# A nanobody against a Myxococcia SCP2 sterol-binding domain-containing protein

The target was an SCP2 sterol-binding domain-containing protein from Myxococcia.

Target sequence: MVKTVQEAFDAMPAAFQPQEARGLTVAYQFEISGEGGGEWYVDVRDGALTVARGRHPKPDVVFRATAENYLGIATGRINNAMAAVTGKIKIEGSMLTAMKLQKIFKR

Starting nanobody, numbered sequentially along the chain: EVQLVESGGGLVQPGGSLRLSCAASGYTISDYVNGWYRQAPGKGREFVAAILSGYPPEYADSVKGRFTISRDNSKNTVYLQMNSLRAEDTAVYYCAAIHSSGTFLFYWGQGTQVTVSS

Co-folded model of the target and the binder:
């Protein structure tokens, strides 16, 4: 069970669906505030995945949330659409590109 | 075609009440997050309230305890009951809908003006 933000990112490689990422080159930056937060990025290059702590030099999309809200989203306690509507997750960059994240990782 | 039509806005004195309605067509409101936003002159659009089947309603801190979002599935309509209105509540109020699957595609109504003034 995912209990920390770091554990949520550590779980991403196992959820990755390379076939959904064919032809996709995209970088997602996560700026997670509060205790247990930090910076992570997810870089996808034609089916190859990198998940790392820190800042990507040129992210296509930046997600911002508190650690508590991010964990709620990651565990399914908070509905993704409700999180976006209520501002519990803020999305900077292309919304179409942000939506692709949902396809490339298993629910 | 998804359409959202707001009604119920108007002029009201501080401390008064209004009830906004959002009549939805082209979708079933229970499958969507339905919400209210507002925009004061010269300001950005800000979240007010949202409702999703199976989840508690959500409110902006500035309206908690004063505003109540609700829905009537038989009329495919979402409501915002606004009590204890204040001057800072003056804005155009928009209803919005987004599919609960998280596609991030918002549908917006045309807006209804709420003015709170002595």
């Amino acid at each position: 069970m995912v209990k920390t933000v770091q554990e949520a990112f550590d779980a991403m490689p196992a959820a990755f669906q390379p076939q959904e990422a064919r032809g996709l080159t995209v970088a997602y930056q996560f700026e997670i505030s509060g205790e247990g937060g930090g910076e992570w990025y997810v870089d996808v290059r034609d089916g190859a995945l990198t998940v790392a702590r820190g800042r990507h030099p040129k992210p296509d999309v930046v997600f911002r949330a508190t650690a508590e809200n991010y964990l709620g989203i990651a565990t399914g306690r908070i509905n993704n659409a409700m999180a976006a509507v209520t501002g519990k997750i803020k999305i900077e960059g292309s919304m179409l590109t942000a939506m692709k994240l949902q396809k490339i990782f298993k629910r | 075609e998804v359409q959202l039509v707001e009604s119920g806005g108007g002029l009201v004195q501080p401390g008064g009440s209004l009830r906004l309605s959002c009549a939805a067509s082209g979708y079933t409101i229970s499958d969507y997050v339905n919400g209210w936003y507002r925009q004061a002159p010269g300001k950005g659009r800000e979240f007010v309230a949202a409702i999703l089947s199976g989840y508690p309603p959500e409110y902006a801190d500035s309206v908690k305890g004063r505003f109540t979002i609700s829905r009537d599935n038989s009329k495919n309509t979402v409501y915002l009951q606004m009590n204890s209105l204040r001057a800072e509540d003056t804005a155009v109020y928009y209803c919005a809908a987004i599919h609960s699957s998280g596609t991030f595609l918002f549908y917006w109504g045309q807006g209804t003006q709420v003015t709170v003034s002595s």

Every complex described here was modelled, and every binding outcome was predicted from those models rather than measured.

## The binder's CDR loops

The first mutant was Val33Tyr + Ile51Val, in the binder's CDR1 and CDR2. Neither old residue had assignable contacts, because the starting design could not be placed reliably on the target. With these replacements, affinity was predicted to decrease. The mutant could not be placed either, so the start remained the parent, meaning the best design so far.

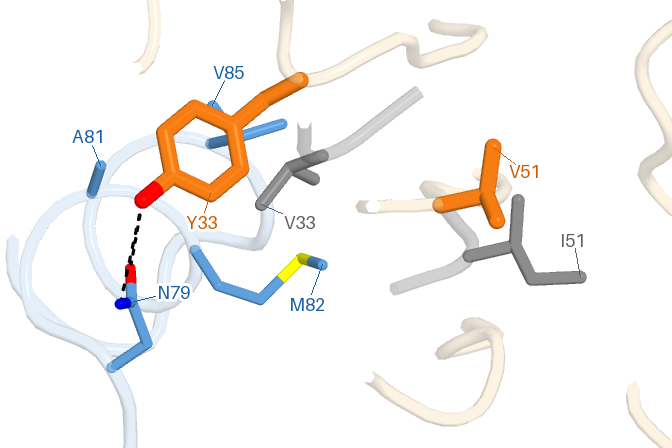
Val33Tyr + Ile51Val near target Asn79, Ala81, Met82 and Val85, with old side chains gray, new ones orange and target residues blue. Here and below, any dashes link polar atoms that lie close in one sampled model; only those that persist from model to model count as bonds in the text.

Glu58Ile + Thr103Tyr + Phe104Leu removed a charge from CDR2 and shifted an aromatic ring along CDR3, at positions with no known partners. By the model's reckoning, this mutant was a weaker binder than the parent. It found no convincing orientation, leaving the loss unexplained.

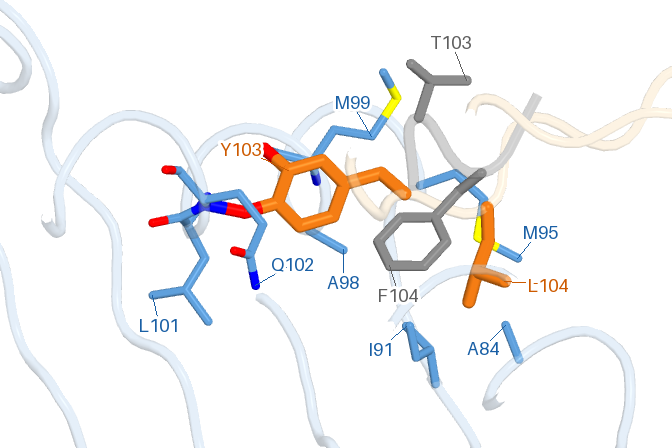
Thr103Tyr + Phe104Leu near target Ile91, Met95, Ala98 and Met99.

Glu58Arg + Ser101Tyr reversed that CDR2 charge and enlarged a CDR3 serine, again with no earlier contacts to go on. The computed verdict was detrimental. Its placement was also uncertain, and the parent was kept.

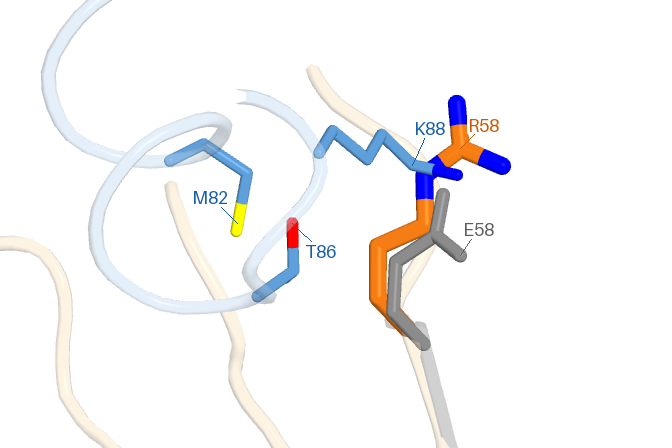
Glu58Arg near target Met82, Thr86 and Lys88.

Ile98Val + Ser100Ala + Thr103Ser trimmed three CDR3 side chains whose partners were likewise unknown. As I read the prediction, this was a gain for binding, and the mutant became the parent.

A defined complex now appeared. Binder Val98 lay against target Ala81 and Val85, the backbone of binder Ala100 hydrogen-bonded to target Asn79, and binder Ser103 rested on target Met99. Smaller side chains may have let the loop settle against the target's helices, though no single replacement could be credited.

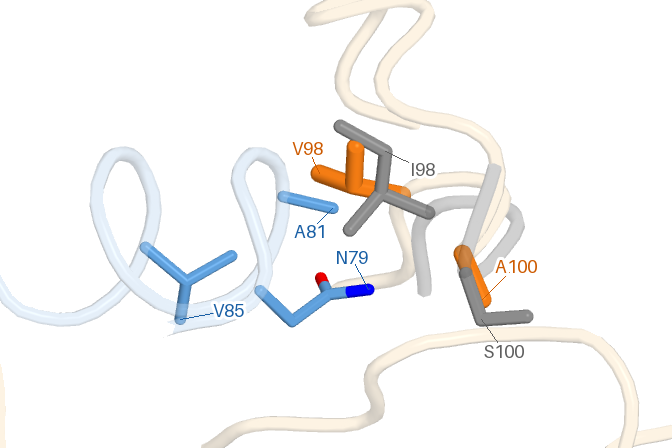
Ile98Val + Ser100Ala near target Asn79, Ala81 and Val85.

## Around the target's Ala81 and Val85

Val33Ala + Val98Leu + Ser101His altered two binder valines that both touched target Ala81 and Val85, with Val33 also reaching target Met82. Binder Ser101 only grazed target Gln102. Against the target, the combination made for a far worse predicted binder, and it was dropped. The defined pose vanished, perhaps because shrinking one valine and lengthening the other spoiled a close hydrophobic fit, though the histidine could also have contributed.

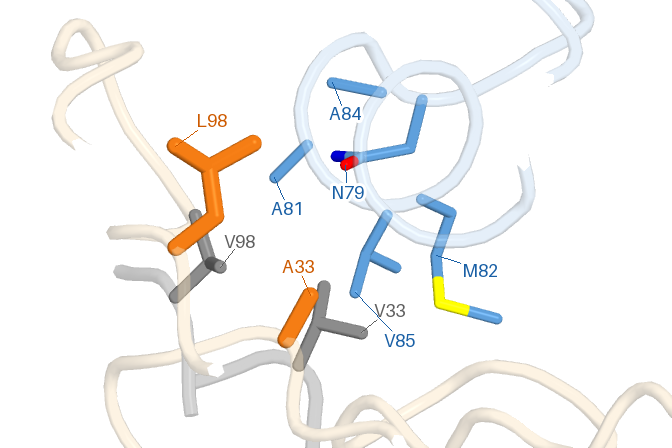
Val33Ala + Val98Leu near target Ala81, Met82 and Val85.

In Ser53Arg + Ala100Ser, the old CDR2 serine had no lasting contact, while the alanine's backbone bonded to target Asn79. Introduced into this binder, the pair was about neutral for predicted binding and was not carried forward. Arg53 found no steady partner, and Ser100 kept the hydrogen bond. That made sense for a main-chain interaction, which either small residue could supply.

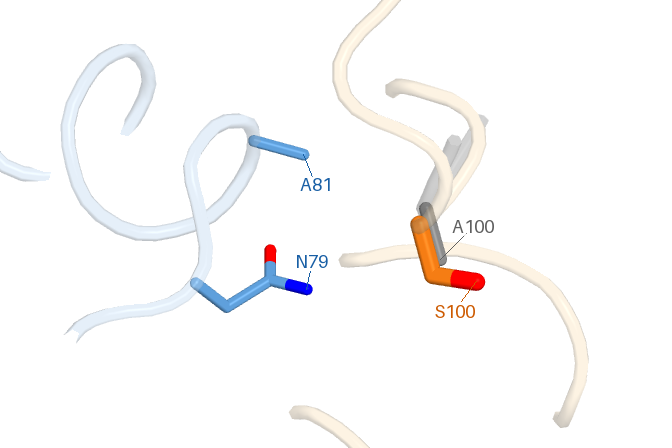
Ala100Ser near target Asn79 and Ala81.

Ala50Thr + Ala100Leu enlarged two binder alanines, the first lying against target Met82 and the second bonded to target Asn79. With both changes, affinity was expected to fall sharply, so the parent stayed. The mutant had no reliable placement. I suspected a lack of room, either for branched threonine beside the methionine or for leucine where alanine and serine had fitted.

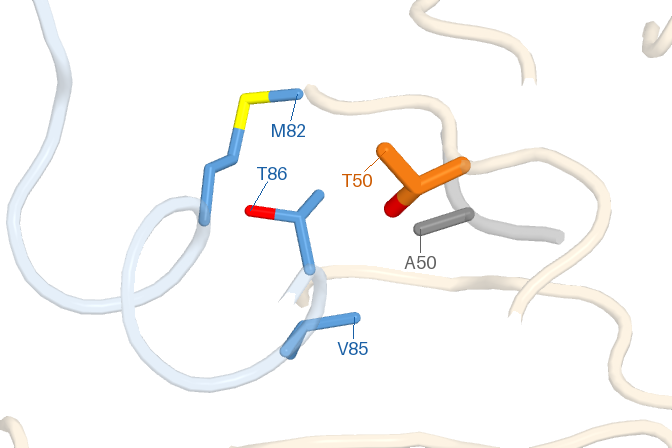
Ala50Thr near target Met82, Val85 and Thr86.

Val98Leu + Ser103Asp changed the valine on target Ala81 and Val85 and the serine on target Met99. The model reckoned this mutant a weaker binder than the parent, and it was set aside.

Leu98 kept both of the valine's partners, so leucine there was compatible with the pose. Asp103, however, only brushed target Met99, and binder Phe104 lost its contact with target Asn80. A carboxylate is a poor neighbour for methionine and may have displaced the loop, although the longer leucine could have done so too.

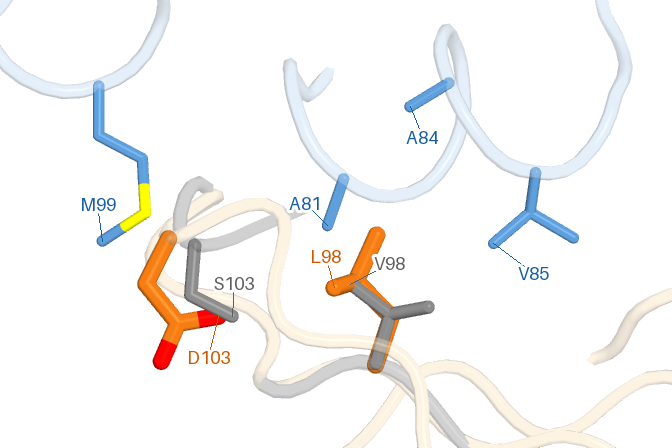
Val98Leu + Ser103Asp near target Ala81, Val85 and Met99.

## CDR3 and the target's Met95 and Met99

His99Tyr + Leu105Ile involved two lightly engaged binder residues: the histidine skimmed target Ala81, and the leucine had no consistent partner. The predicted verdict was beneficial, and this mutant became the parent.

Tyr99 still only skimmed target Ala81, but Ile105 now lay against target Met95 and Met99. Flexible, nonpolar methionines mould well around a branched aliphatic group, so this packing was the likelier explanation, though the replacements were never separated.

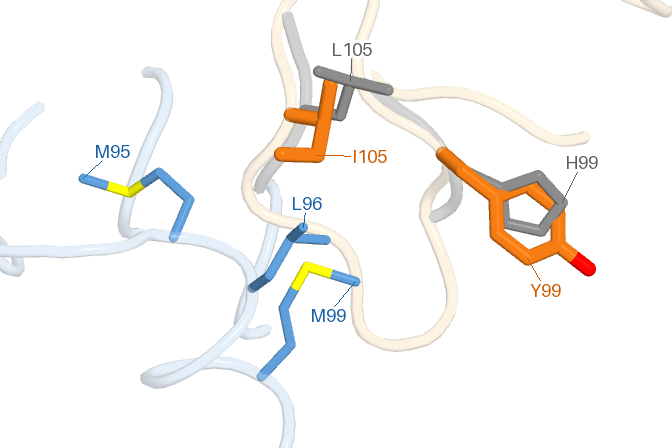
His99Tyr + Leu105Ile, shown with target Met95, Leu96 and Met99.

Val33Gly + Phe104Tyr came next. Binder Val33 covered target Ala81, Met82 and Val85, while binder Phe104 sat in a pocket formed by target Asn80, Ala84, Ile91, Met95, Ala98 and Met99. As I saw the prediction, this was a large loss for binding, and the parent stood.

No dependable complex remained. Glycine removed the valine's packing surface and freed the backbone, while tyrosine brought a hydroxyl into mostly nonpolar surroundings. This mutant alone could not show which mattered.

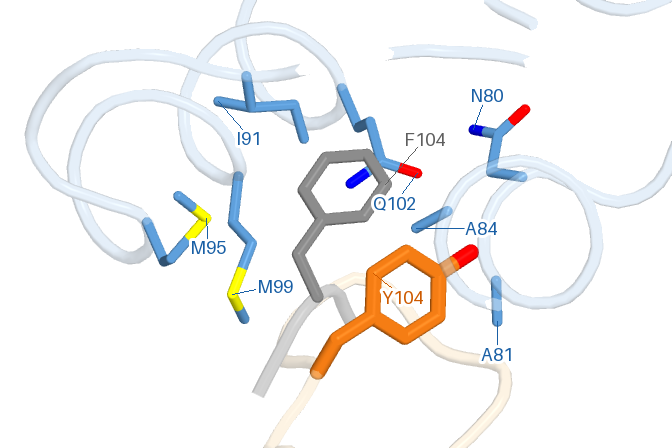
Phe104Tyr, laid onto the parent's pose, near target Asn80, Ala84, Ile91 and Met95.

Phe104Glu + Phe106Tyr changed the same pocket residue along with a second binder phenylalanine, which leaned on target Val85. Against the target, this made for a much poorer binder in the model, and it was discarded. The pose was lost. Burying a charge in place of an aromatic ring seemed the probable cause, although an effect of Tyr106 could not be excluded.

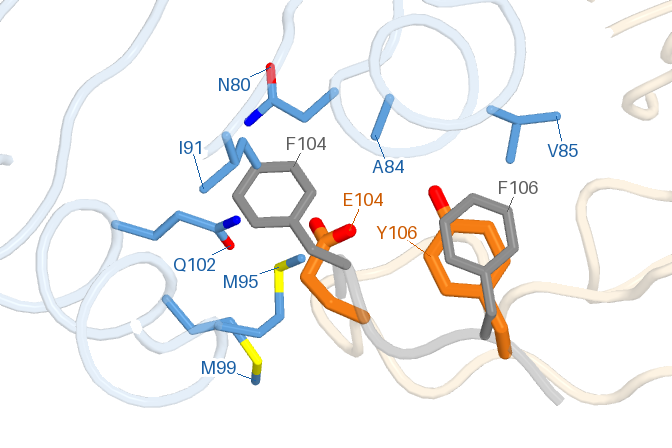
Phe104Glu + Phe106Tyr near target Ala84, Val85, Ile91 and Met95.

Tyr55Leu + Phe104Tyr replaced a CDR2 tyrosine that rested on target Asn79, together with the phenylalanine in the pocket. Introduced into the parent, the pair was a predicted improvement for binding, and both replacements were carried forward.

Tyr104 kept all the ring's packing partners and added a hydrogen bond to target Asn80. Leu55 made no persistent contact, while binder Phe106 gained target Ala84. The new hydrogen bond was a plausible source of the gain, though removing Tyr55 may have helped. Since tyrosine fitted the pocket here, Val33Gly became the stronger suspect in the earlier pairing.

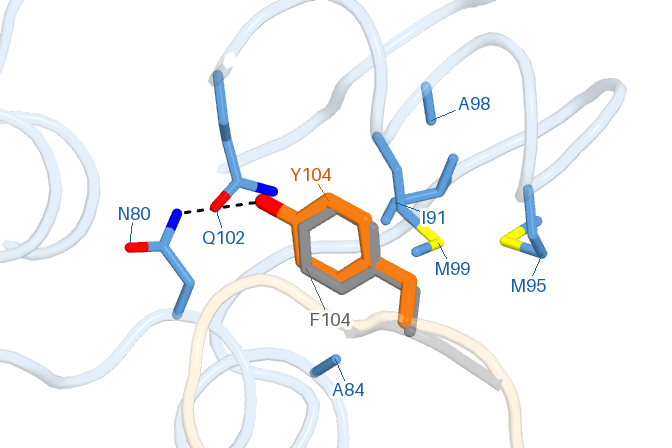
Phe104Tyr among target Asn80, Ala84, Ile91, Met95, Ala98 and Met99.

## CDR2 and CDR3 on either side of the target's Met82 helix

In Glu58Lys + Ser103Asn, the binder's old glutamate lay against target Met82 and Thr86 and formed a salt bridge with target Lys88. The serine by now only brushed target Ala81 and Met99. With this pair, affinity was predicted to drop steeply, and the parent was retained. The mutant could not be oriented with confidence, most likely because an attraction to Lys88 had become a repulsion, though the asparagine's share was unknown.

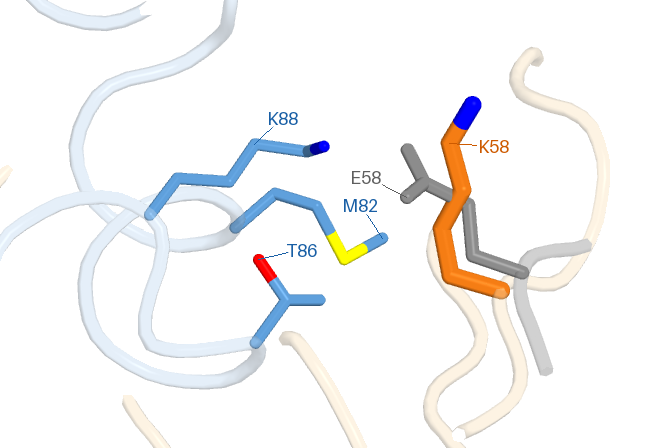
Glu58Lys near target Met82, Thr86 and Lys88.

Ala50Gly + Val98Leu + Ala100Pro changed the binder residues that met target Met82, target Ala81 and Val85, and target Asn79, respectively. By the model's estimate, the mutant bound far more weakly than the parent, and it was not kept.

It had no settled pose. Proline lacks an amide hydrogen and restricts the main chain, so it may have disrupted the backbone bond to Asn79. Glycine also removed a packing methyl group, and leucine again added bulk.

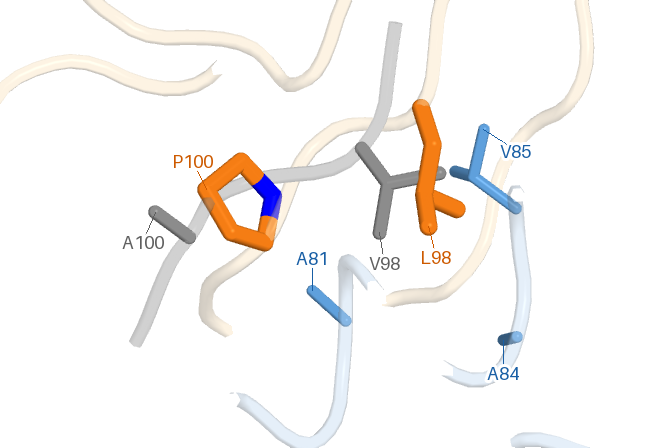
Val98Leu + Ala100Pro near target Ala81, Ala84 and Val85.

Val33Ile + Leu52Ile + Tyr104Leu altered the valine on target Ala81, Met82 and Val85, a CDR2 leucine on target Asn79, and the tyrosine in the pocket. The computed verdict was strongly detrimental, leaving the parent in place.

No trustworthy arrangement emerged. Leucine at binder position 104 offered neither the ring's broad surface nor its hydroxyl, which probably mattered, but the two isoleucines might also have fitted poorly.

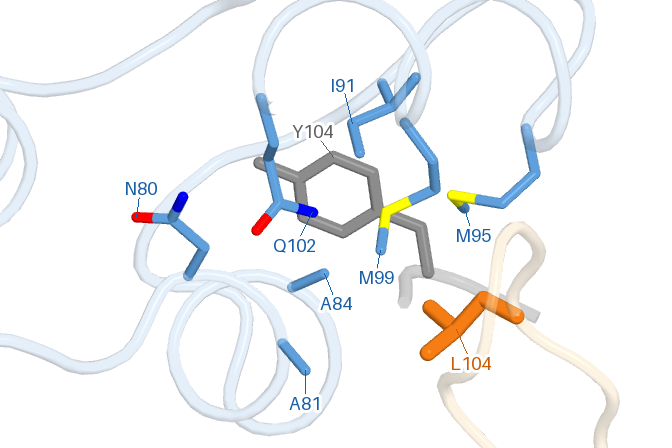
Tyr104Leu near target Asn80, Ala84, Ile91, Met95 and Met99.

Ile51Tyr + Leu52Ala + Glu58Arg lay wholly within CDR2, where Ile51 grazed target Met82, Leu52 met target Asn79, and Glu58 paired with target Lys88. To my eye, the prediction was a heavy loss for binding, and the mutant was rejected.

The binder again lost its defined position. Arginine, like lysine before it, would have set a positive charge beside target Lys88. Lost leucine packing and the bulky tyrosine were other possible causes.

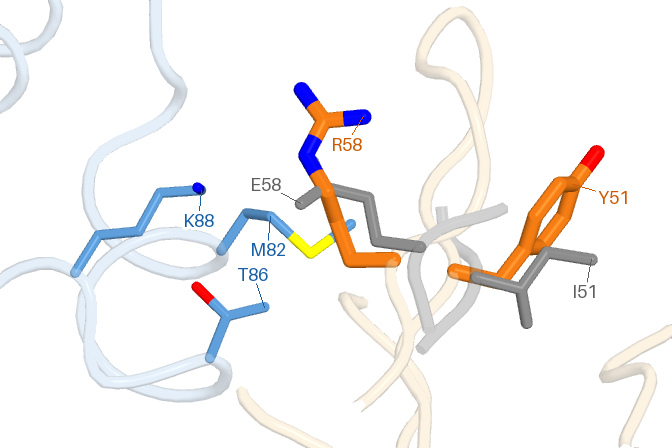
Ile51Tyr + Glu58Arg near target Met82, Thr86 and Lys88.

Tyr99Phe + Ser103Asn + Phe106Pro changed two binder residues with only glancing contacts, plus the phenylalanine covering target Ala84 and Val85. Against the target, these made for a far worse modelled binder, with no clear pose. Proline probably both removed aromatic packing and distorted CDR3. Still, both mutants carrying Ser103Asn had fared badly, so that replacement could not be assumed harmless.

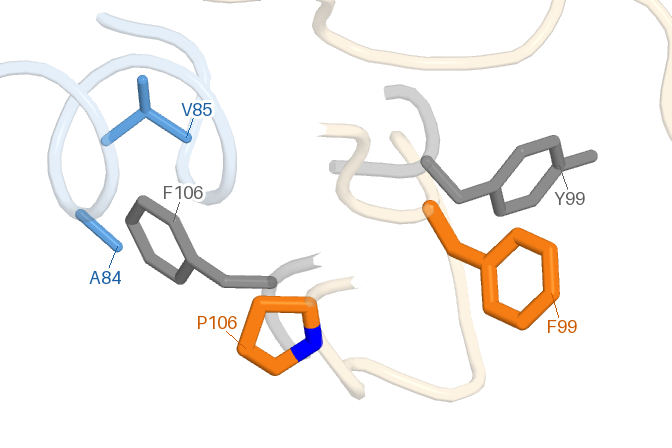
Tyr99Phe + Phe106Pro, shown with target Ala84 and Val85.

## The whole interface

The best design carried Tyr55Leu + Ile98Val + His99Tyr + Ser100Ala + Thr103Ser + Phe104Tyr + Leu105Ile. It was predicted to bind far better than the start, with moderate confidence in its modelled interface.

Final sequence: EVQLVESGGGLVQPGGSLRLSCAASGYTISDYVNGWYRQAPGKGREFVAAILSGLPPEYADSVKGRFTISRDNSKNTVYLQMNSLRAEDTAVYYCAAVYASGSYIFYWGQGTQVTVSS

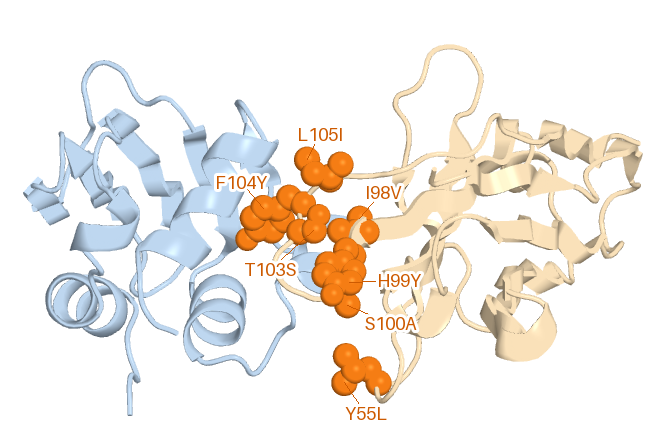
The final complex, with the target pale blue, the binder pale orange and side chains that differ from the start as orange spheres.

The predictions favored an aromatic ring at binder position 104, in the pocket lined by target Ala84, Ile91, Met95, Ala98 and Met99, with tyrosine also bonding to target Asn80. Hydrophobic neighbours extended that patch: binder Ile105 lay on the two methionines, and binder Phe106 on target Ala84 and Val85.

Over target Ala81, Met82 and Val85, they favored compact nonpolar side chains, namely binder Val33, Ala50 and Val98. The binder's framework contributed too, with Tyr37 bonding to the backbone of target Val85 and Phe47 covering target Val85 and Thr86, though neither was varied.

At the polar edges, the favored design had an acidic residue at binder position 58 facing target Lys88. Binder Leu52 and a small residue at position 100, alanine or serine, met target Asn79, and the backbone of binder Gly102 bonded to target Gln102.

Because replacements always came in groups, the warnings were inferences. On the binder, the predictions argued against a positive charge at 58, a charged or aliphatic residue at 104, resizing 33, 50 or 98, bulk at 100, aspartate or asparagine at 103, and proline at 100 or 106.